# Mutational analysis of a minibinder against a Lysinibacillus group-specific protein

The binder covers a largely helical surface of a group-specific protein from Lysinibacillus, where aliphatic and aromatic side chains lie among polar and charged ones. All structures and binding effects described here are computed, and none has been measured.

Target sequence: MYSNTANMLKQTNNLINALKKLKQNLSFVKLYINSDRILAIYFLSNAYSDFNLFKTIYLSVTPGDQTIDKFLQEYEKFFVEVNKYLEVFNDDSVAEDRLHKEVLFAINELERYLLNLLDVYR

Starting sequence of the 69-residue binder: SRSLFYFFAFLLKLLFLEAKKGSNKESSIKVTKFIFERLGGDFVDRIIDYFKKKGEDDAYNFLKDVKNL

Structure prediction before any mutation:
């Protein structure tokens, strides 16, 4: 019995929980981004905090996972695109909507990957 | 990272601009305070100083005033 296995199980659960909060906050950003700019900014700030928490947990326990590294690289691109949209209040809402859908899909895929890892540690 | 710094600096500037419009001032201040609480005082101080050094005095004064609430 490995004490490291119990820690890995706990930290994988912490990663999953951070990802669920990130997904919820991004869904609220999507809901409000065209109707309540201040509220959308609030939820976007929460989403960034959730992402930062996820990254901090990952780097402290399991760095070097290629699947997670790819997600972290792609996710920062999403924040750049959302900031551009907010800066100009740009009419390119179709492109922004596609970025939200693509990021939420990537989050769902990562959640599924982490749930499989959780099974391995059991 | 530097992208996280500029991301929040940009969001705080947007909240200043919404507050400047007047109709959303109270909501902008509330969200600004919430963001400050999450970032922590040292990170916020660096963002406020950034606006001062950049010469954006109105944004600097707004953020400084909100931090001191």
């Amino acid at each position: 019995m490995y004490s490291n296995t119990a820690n890995m199980l706990k930290q994988t659960n912490n990663l999953i929980n951070a990802l669920k909060k990130l997904k919820q906050n991004l869904s609220f950003v999507k809901l409000y981004i065209n109707s309540d700019r201040i509220l959308a900014i609030y939820f976007l700030s929460n989403a960034y905090s959730d992402f930062n928490l996820f990254k901090t947990i990952y780097l402290s326990v399991t760095p070097g996972d290629q699947t997670i590294d790819k997600f972290l690289q792609e996710y920062e691109k999403f924040f750049v695109e959302v900031n551009k949209y907010l800066e100009v209040f740009n009419d390119d809402s179709v492109a922004e909507d596609r970025l939200h859908k693509e990021v939420l899909f990537a989050i769902n895929e990562l959640e599924r990957y982490l749930l499989n890892l959780l099974d391995v540690y059991r | 990272s530097r992208s996280l710094f500029y991301f929040f600096a940009f969001l705080l500037k947007l909240l200043f601009l919404e507050a400047k419009k007047g109709s959303n001032k109270e909501s902008s201040i509330k969200v600004t305070k919430f963001i400050f609480e999450r970032l922590g005082g040292d990170f916020v101080d660096r963002i406020i100083d950034y606006f001062k050094k950049k010469g954006e005095d109105d944004a600097y004064n707004f953020l400084k005033d909100v931090k001191n609430l």

The binder's first helix runs across target Ile38, Ile41, Ser45 and Tyr48 and reaches target Asn83 and Leu86. Its second helix covers target Tyr42 and Asn46. Residues marked "target" belong to the target, and all others to the binder. Each mutant is built on, and compared with, the best design so far, called the parent.

## p.Ser3Glu + p.Phe8Ala + p.Leu15Val + p.Phe34Leu

In the first helix, Ser3 hydrogen-bonds to target Glu76, Phe8 lies against target Ser45 and Tyr48, and Leu15 meets target Ile38 and Ile41. Phe34, in the second, rests on target Tyr42. The mutant is disfavored by the calculation and has no reliable pose. Shrinking three hydrophobic side chains probably leaves the interface underfilled.

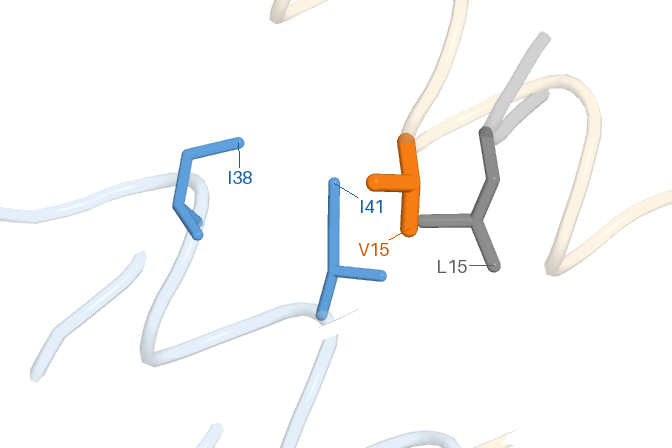
The p.Leu15Val site near target Ile38 and Ile41, with the old side chain gray, the new one orange and target residues blue. Dashes in these pictures mark polar contacts in a single prediction; only those that persist from model to model count as bonds in the text.

## p.Leu15Tyr + p.Ser28Thr

Leu15 contacts target Ile38 and Ile41, while Ser28 grazes target Ile38 from the second helix. The calculation strongly disfavors the pair and cannot place the binder with confidence. Both replacements add bulk, which may crowd target Ile38.

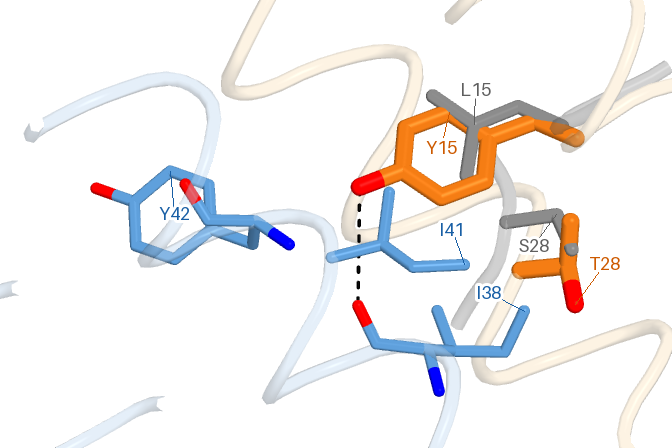
The p.Leu15Tyr + p.Ser28Thr sites with target Ile38, Ile41 and Tyr42.

## p.Phe7Tyr + p.Phe8Tyr + p.Leu11Lys + p.Arg38Lys

Phe7 sits among target Leu44, Tyr48, Phe79 and Asn83. Phe8 and Leu11 share target Ser45, Leu11 also meets target Ile41, and Arg38 hydrogen-bonds to target Asn46. This combination is strongly disfavored, and its binding mode is uncertain. Burying a charge at position 11 is a plausible cause, although the mutations are not tested separately.

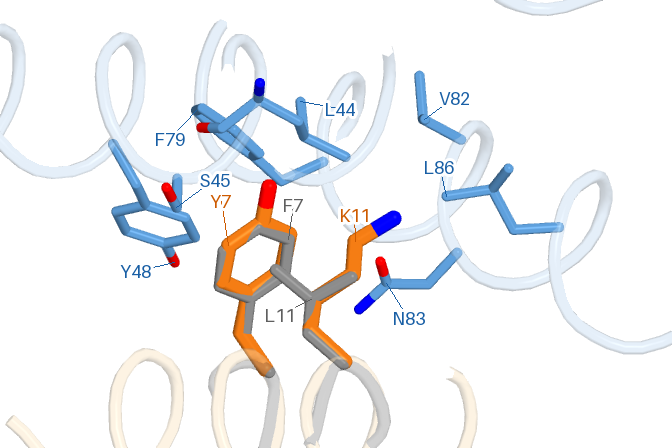
The p.Phe7Tyr + p.Leu11Lys sites, overlaid on the parent's pose, with target Leu44, Ser45, Tyr48 and Phe79.

## p.Ser3Arg + p.Phe7Val + p.Leu14Phe + p.Glu18Asp

Along the first helix, Ser3 bonds to target Glu76, Phe7 lies by target Tyr48 and Phe79, Leu14 touches target Ile41 and Leu86, and Glu18 forms a salt bridge with target Arg37. The calculation disfavors the mutant by a wide margin, yielding no dependable complex. Valine may underfill the aromatic site, and aspartate may fall short of the arginine.

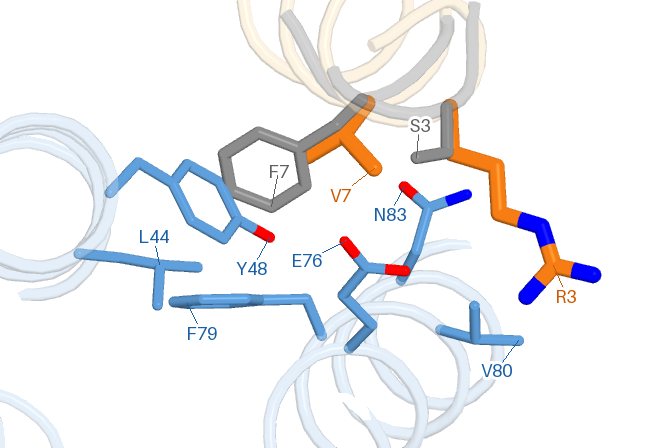
The p.Ser3Arg + p.Phe7Val sites with target Leu44, Tyr48, Glu76 and Phe79.

## p.Ser28Trp + p.Val31Arg

Ser28 lightly touches target Ile38, and Val31, a turn further along, nestles against target Ile38 and Tyr42. The mutant is strongly disfavored. Its contacts cannot be assigned, but two large side chains, one charged, seem poorly suited to this close hydrophobic contact.

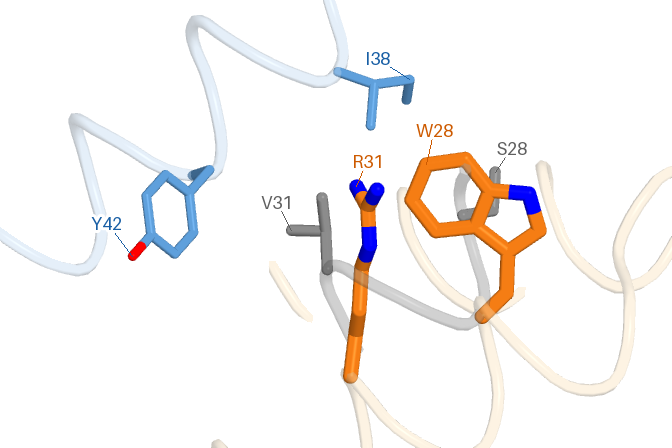
The p.Ser28Trp + p.Val31Arg sites with target Ile38 and Tyr42.

## p.Ser1Phe + p.Glu18Val

The terminal Ser1 has no lasting target contact, whereas Glu18 pairs with target Arg37 and leans on target Ile38. The calculation heavily disfavors these mutations and finds no reliable pose. Because valine cannot form a salt bridge, position 18 is the likelier cause.

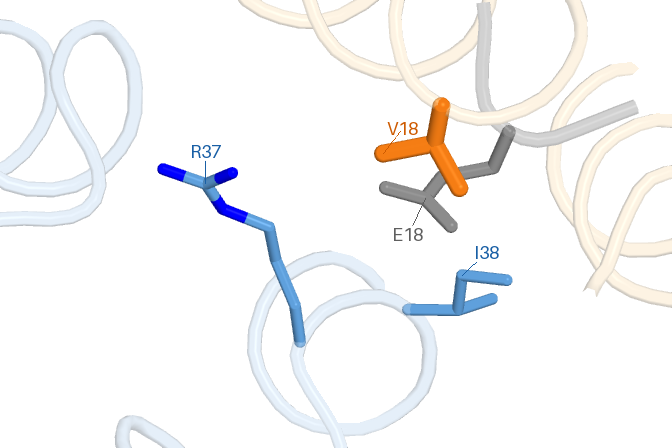
The p.Glu18Val site with target Arg37 and Ile38.

## p.Ser27Val + p.Arg38Glu

In the second helix, Ser27 touches target Ile38 and Arg38 hydrogen-bonds to target Asn46. The pair is disfavored, leaving the starting design as parent. No trustworthy pose emerges, but glutamate reverses the charge and cannot donate hydrogen bonds as arginine does, which may contribute.

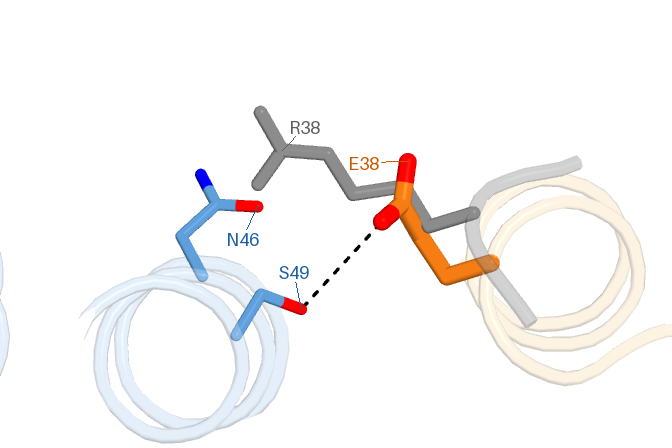
The p.Arg38Glu site with target Asn46 and Ser49.

## p.Tyr6Asp + p.Phe10Asn

In the first helix, Tyr6 makes no consistent target contact, and Phe10 lies over target Asn83, Leu86 and Glu87. This mutant is favored by the calculation and becomes the parent. Asn10 hydrogen-bonds to target Asn83 and still meets target Glu87, Asp6 brushes target Asn83, and Leu15 loses contact with target Ile38. An amide may suit this polar edge better than a phenyl ring, though either mutation could supply the gain.

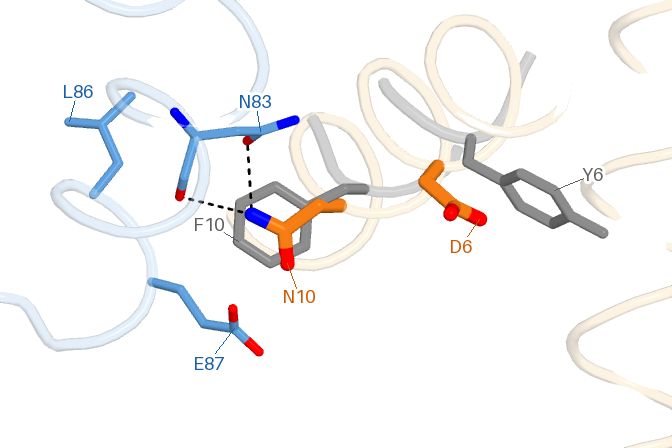
The p.Tyr6Asp + p.Phe10Asn sites with target Asn83, Leu86 and Glu87.

## p.Ser28Tyr + p.Arg38Asn

In the new parent, Ser28 grazes target Ile38, and Arg38 hydrogen-bonds to target Ser45, Asn46 and Ser49. The calculation strongly disfavors the mutant, whose placement is uncertain. Tyrosine may be too large for its site, and asparagine too short to reach the polar cluster.

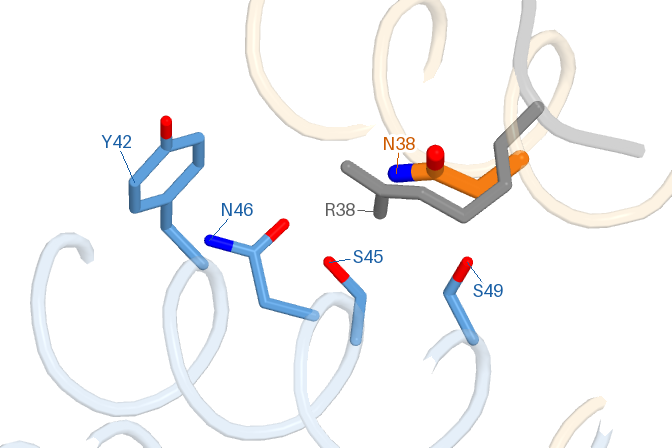
The p.Arg38Asn site with target Ser45, Asn46 and Ser49.

## p.Asp6Gln + p.Asn10Thr + p.Leu11Met + p.Val31Trp

Asp6 brushes target Asn83, to which Asn10 bonds. Leu11 contacts target Ile41 and Ser45, and Val31 contacts target Ile38 and Tyr42. Together the mutations are strongly disfavored, with no dependable pose. Altered hydrophobic fit at positions 11 and 31, or loss of the amide at 10, could be responsible.

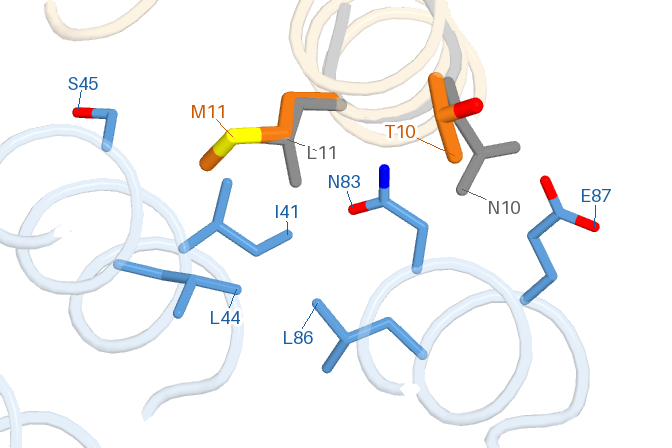
The p.Asn10Thr + p.Leu11Met sites with target Ile41, Ser45, Asn83 and Glu87.

## p.Ser3Val + p.Ser23Arg + p.Ser27Lys + p.Arg38Lys

Ser3 bonds to target Glu76, the loop residue Ser23 has no stable target partner, Ser27 touches target Ile38, and Arg38 bonds to target Ser45, Asn46 and Ser49. The calculation favors this set, and all four mutations are carried forward.

Lys27 adds a salt bridge to target Asp36 while staying against target Ile38. Lys38 keeps the bond to target Asn46, which Phe34 now also touches. Val3 only skims the surface, and Arg23 remains free. The new charge pair may explain the gain, but its effect is not isolated.

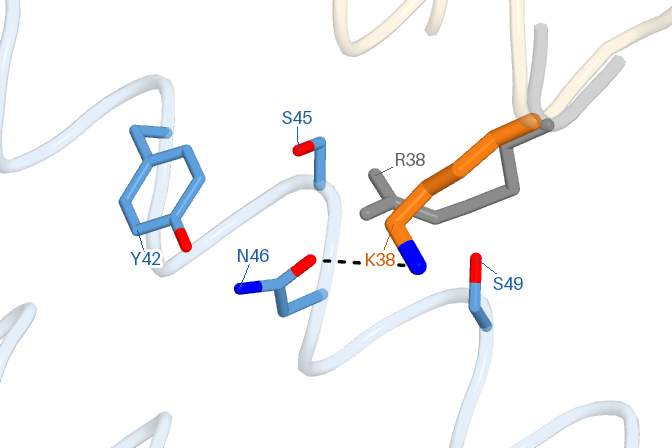
The p.Arg38Lys site with target Ser45, Asn46 and Ser49.

## p.Asn10Lys + p.Leu11Ser + p.Leu14Asn + p.Ser28Trp

In this parent, Asn10 only brushes target Asn83 and Glu87. Both leucines contact target Ile41, Leu14 also meets target Leu86, and Ser28 grazes target Ile38. The mutant is heavily disfavored and cannot be placed reliably. Lost hydrophobic bulk at position 11 and crowding at 28 are plausible causes.

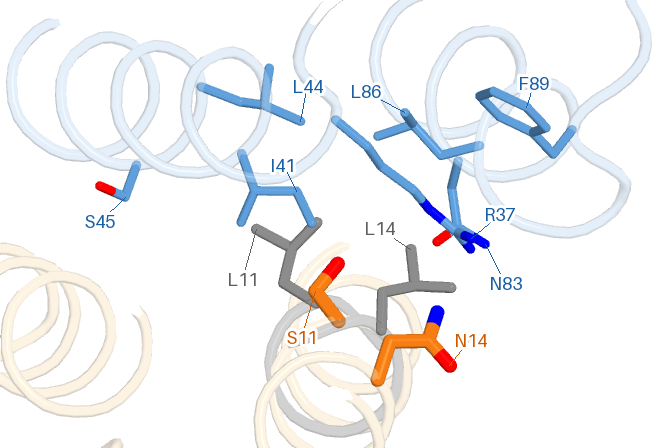
The p.Leu11Ser + p.Leu14Asn sites with target Arg37, Ile41, Ser45 and Leu86.

## p.Leu4Lys + p.Leu14Asn + p.Ser28Ala + p.Phe34Tyr

Leu4 rests on target Tyr48, Leu14 on target Ile41 and Leu86, and Phe34 on target Tyr42 and Asn46, while Ser28 just reaches target Ile38. Favored by the calculation, this mutant becomes the parent.

Asn14 hydrogen-bonds to target Arg37 and retains target Leu86, and Tyr34 adds a hydrogen bond to target Asn46. Ala28 settles against target Ile38, and Lys4 keeps the contact with target Tyr48. The set probably benefits from adding polar bonds while preserving most packing. It also shows that Asn14, present in the preceding mutant, is acceptable in other company.

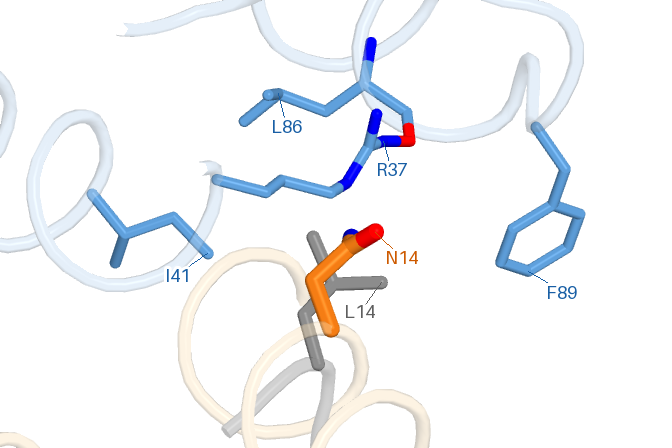
The p.Leu14Asn site with target Arg37, Ile41 and Leu86.

## p.Val3Glu + p.Phe8Tyr + p.Asn14Gln + p.Asn24Asp

Val3 now has no consistent target contact, Phe8 meets target Ser45 and Tyr48, Asn14 bonds to target Arg37, and the loop residue Asn24 grazes target Ile38. The calculation rates the mutant about level with the parent, which is retained. Tyr8 stays on target Tyr48 and bonds to target Ser49, and Gln14 preserves the bond to target Arg37. Asn10 and Lys38 gain bonds to target Asn83 and Ser45, respectively, while both new acids remain peripheral. The extra hydrogen bonds may merely replace bonds to water.

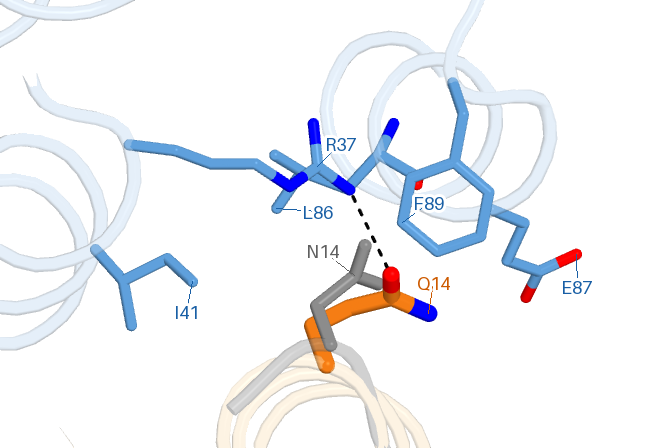
The p.Asn14Gln site with target Arg37, Ile41 and Leu86.

## p.Asn14Gln + p.Arg23Gly

Asn14 bonds to target Arg37 and touches target Leu86, while Arg23 has no steady target partner. The pair is neither favored nor disfavored, so the parent stands. Here Gln14 touches target Leu86 without the arginine bond, and Asn10 gains a bond to target Asn83. The bond from position 14 appears dispensable or readily compensated.

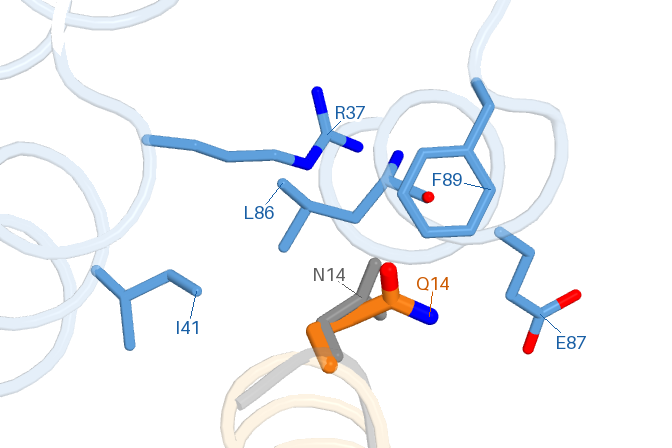
The p.Asn14Gln site with target Arg37, Leu86 and Phe89.

## p.Phe8Val + p.Leu11Met + p.Leu17Tyr + p.Ala28Tyr

Phe8 contacts target Ser45 and Tyr48, and Leu11 contacts target Ile41, Leu44 and Ser45. Leu17 rests on target Phe89, and Ala28 on target Ile38. The calculation strongly disfavors the mutant and leaves its pose unresolved. Removing a ring at position 8 and adding one at 28 may spoil the fit, as may the flexible methionine.

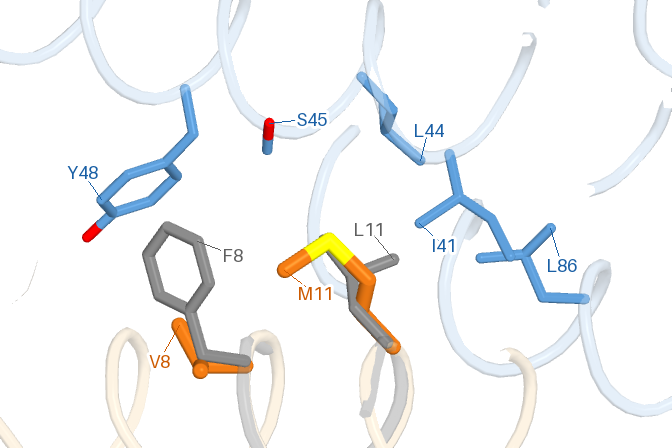
The p.Phe8Val + p.Leu11Met sites, overlaid on the parent's pose, with target Ile41, Leu44, Ser45 and Tyr48.

## p.Lys27Gln + p.Lys33Gln + p.Glu37Ser + p.Lys54Glu

Lys27 pairs with target Asp36 and lies against target Ile38. Lys33 and Glu37 in the second helix, and Lys54 in the third, make no lasting target contact. The calculation shows no clear preference, and the parent is kept. Gln27 retains target Ile38 without the salt bridge, while Phe7 loses contact with target Asn83 and Lys38 with target Ser45. The charge pair therefore seems nonessential in this background.

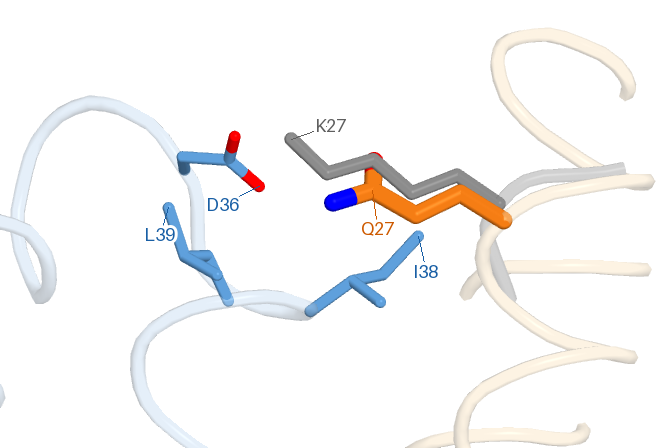
The p.Lys27Gln site with target Asp36, Ile38 and Leu39.

## p.Leu15Met + p.Asn24Ile + p.Tyr34Val + p.Ile35Gln

Leu15 meets target Ile38 and Ile41, Asn24 grazes target Ile38, Tyr34 covers target Tyr42 and bonds to target Asn46, and Ile35 touches target Ser45. This mutant is strongly disfavored by the calculation.

Met15 keeps both partners, Ile24 rests on target Ile38, and Gln35 bonds to target Ser45, which Phe7 now also touches. Val34, however, scarcely reaches target Tyr42, and Lys38 loses its contact with target Ser45 and its bond to target Ser49. Losing the ring at position 34 and placing an amide at 35 may outweigh the new contacts.

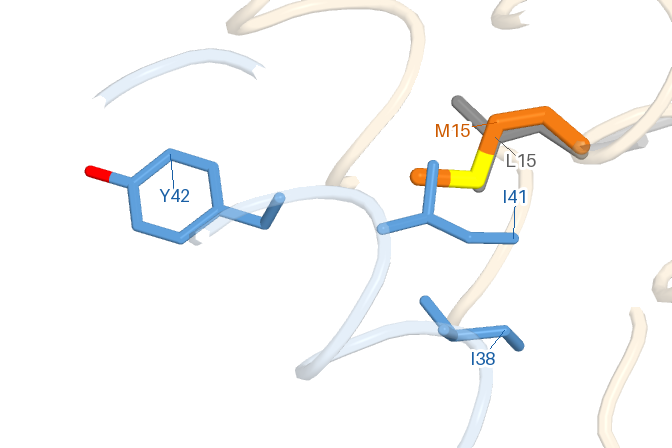
The p.Leu15Met site with target Ile38, Ile41 and Tyr42.

## The resulting design

The best design combines p.Tyr6Asp + p.Phe10Asn, p.Ser3Val + p.Ser23Arg + p.Ser27Lys + p.Arg38Lys, and p.Leu4Lys + p.Leu14Asn + p.Ser28Ala + p.Phe34Tyr. The calculation strongly favors it over the starting design and models its interface with confidence.

Final sequence: SRVKFDFFANLLKNLFLEAKKGRNKEKAIKVTKYIFEKLGGDFVDRIIDYFKKKGEDDAYNFLKDVKNL

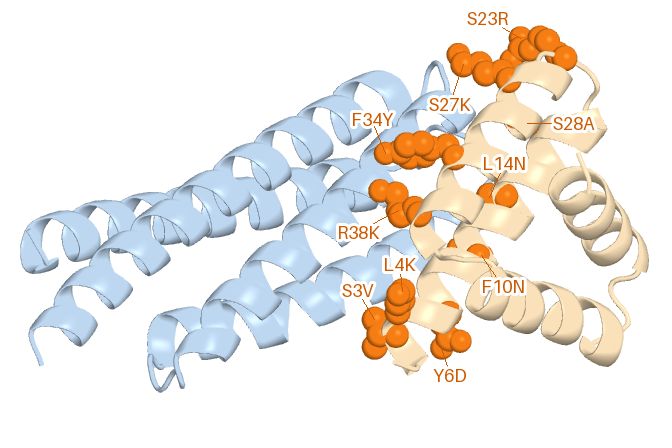
The whole final complex, with the target pale blue, the binder pale orange and side chains that differ from the start as orange spheres.

## What the target wants from a binder

Because every mutant carries several mutations, preferences at single positions are inferences. The predictions favor a hydrophobic center, with Phe7 against target Leu44, Tyr48 and Phe79, an aromatic ring at position 8, and leucines at 11 and 15 over target Ile41. On the second helix they favor compact Ala28 and Val31 beside target Ile38, an aromatic ring at 34 on target Tyr42, and Ile35 against target Ser45.

Around this center they favor polar partners: Asn10 for target Asn83, an amide at 14 and Glu18 near target Arg37, and a long, positively charged donor at 38 for target Asn46. Lysine or glutamine serves at 27, and positions 3 and 23 tolerate varied side chains.

The predictions disfavor combinations that shrink the rings at 7, 8 or 34, replace Leu11, Leu15 or Glu18, put bulky residues at 28 or 31, or place a short or acidic side chain at 38.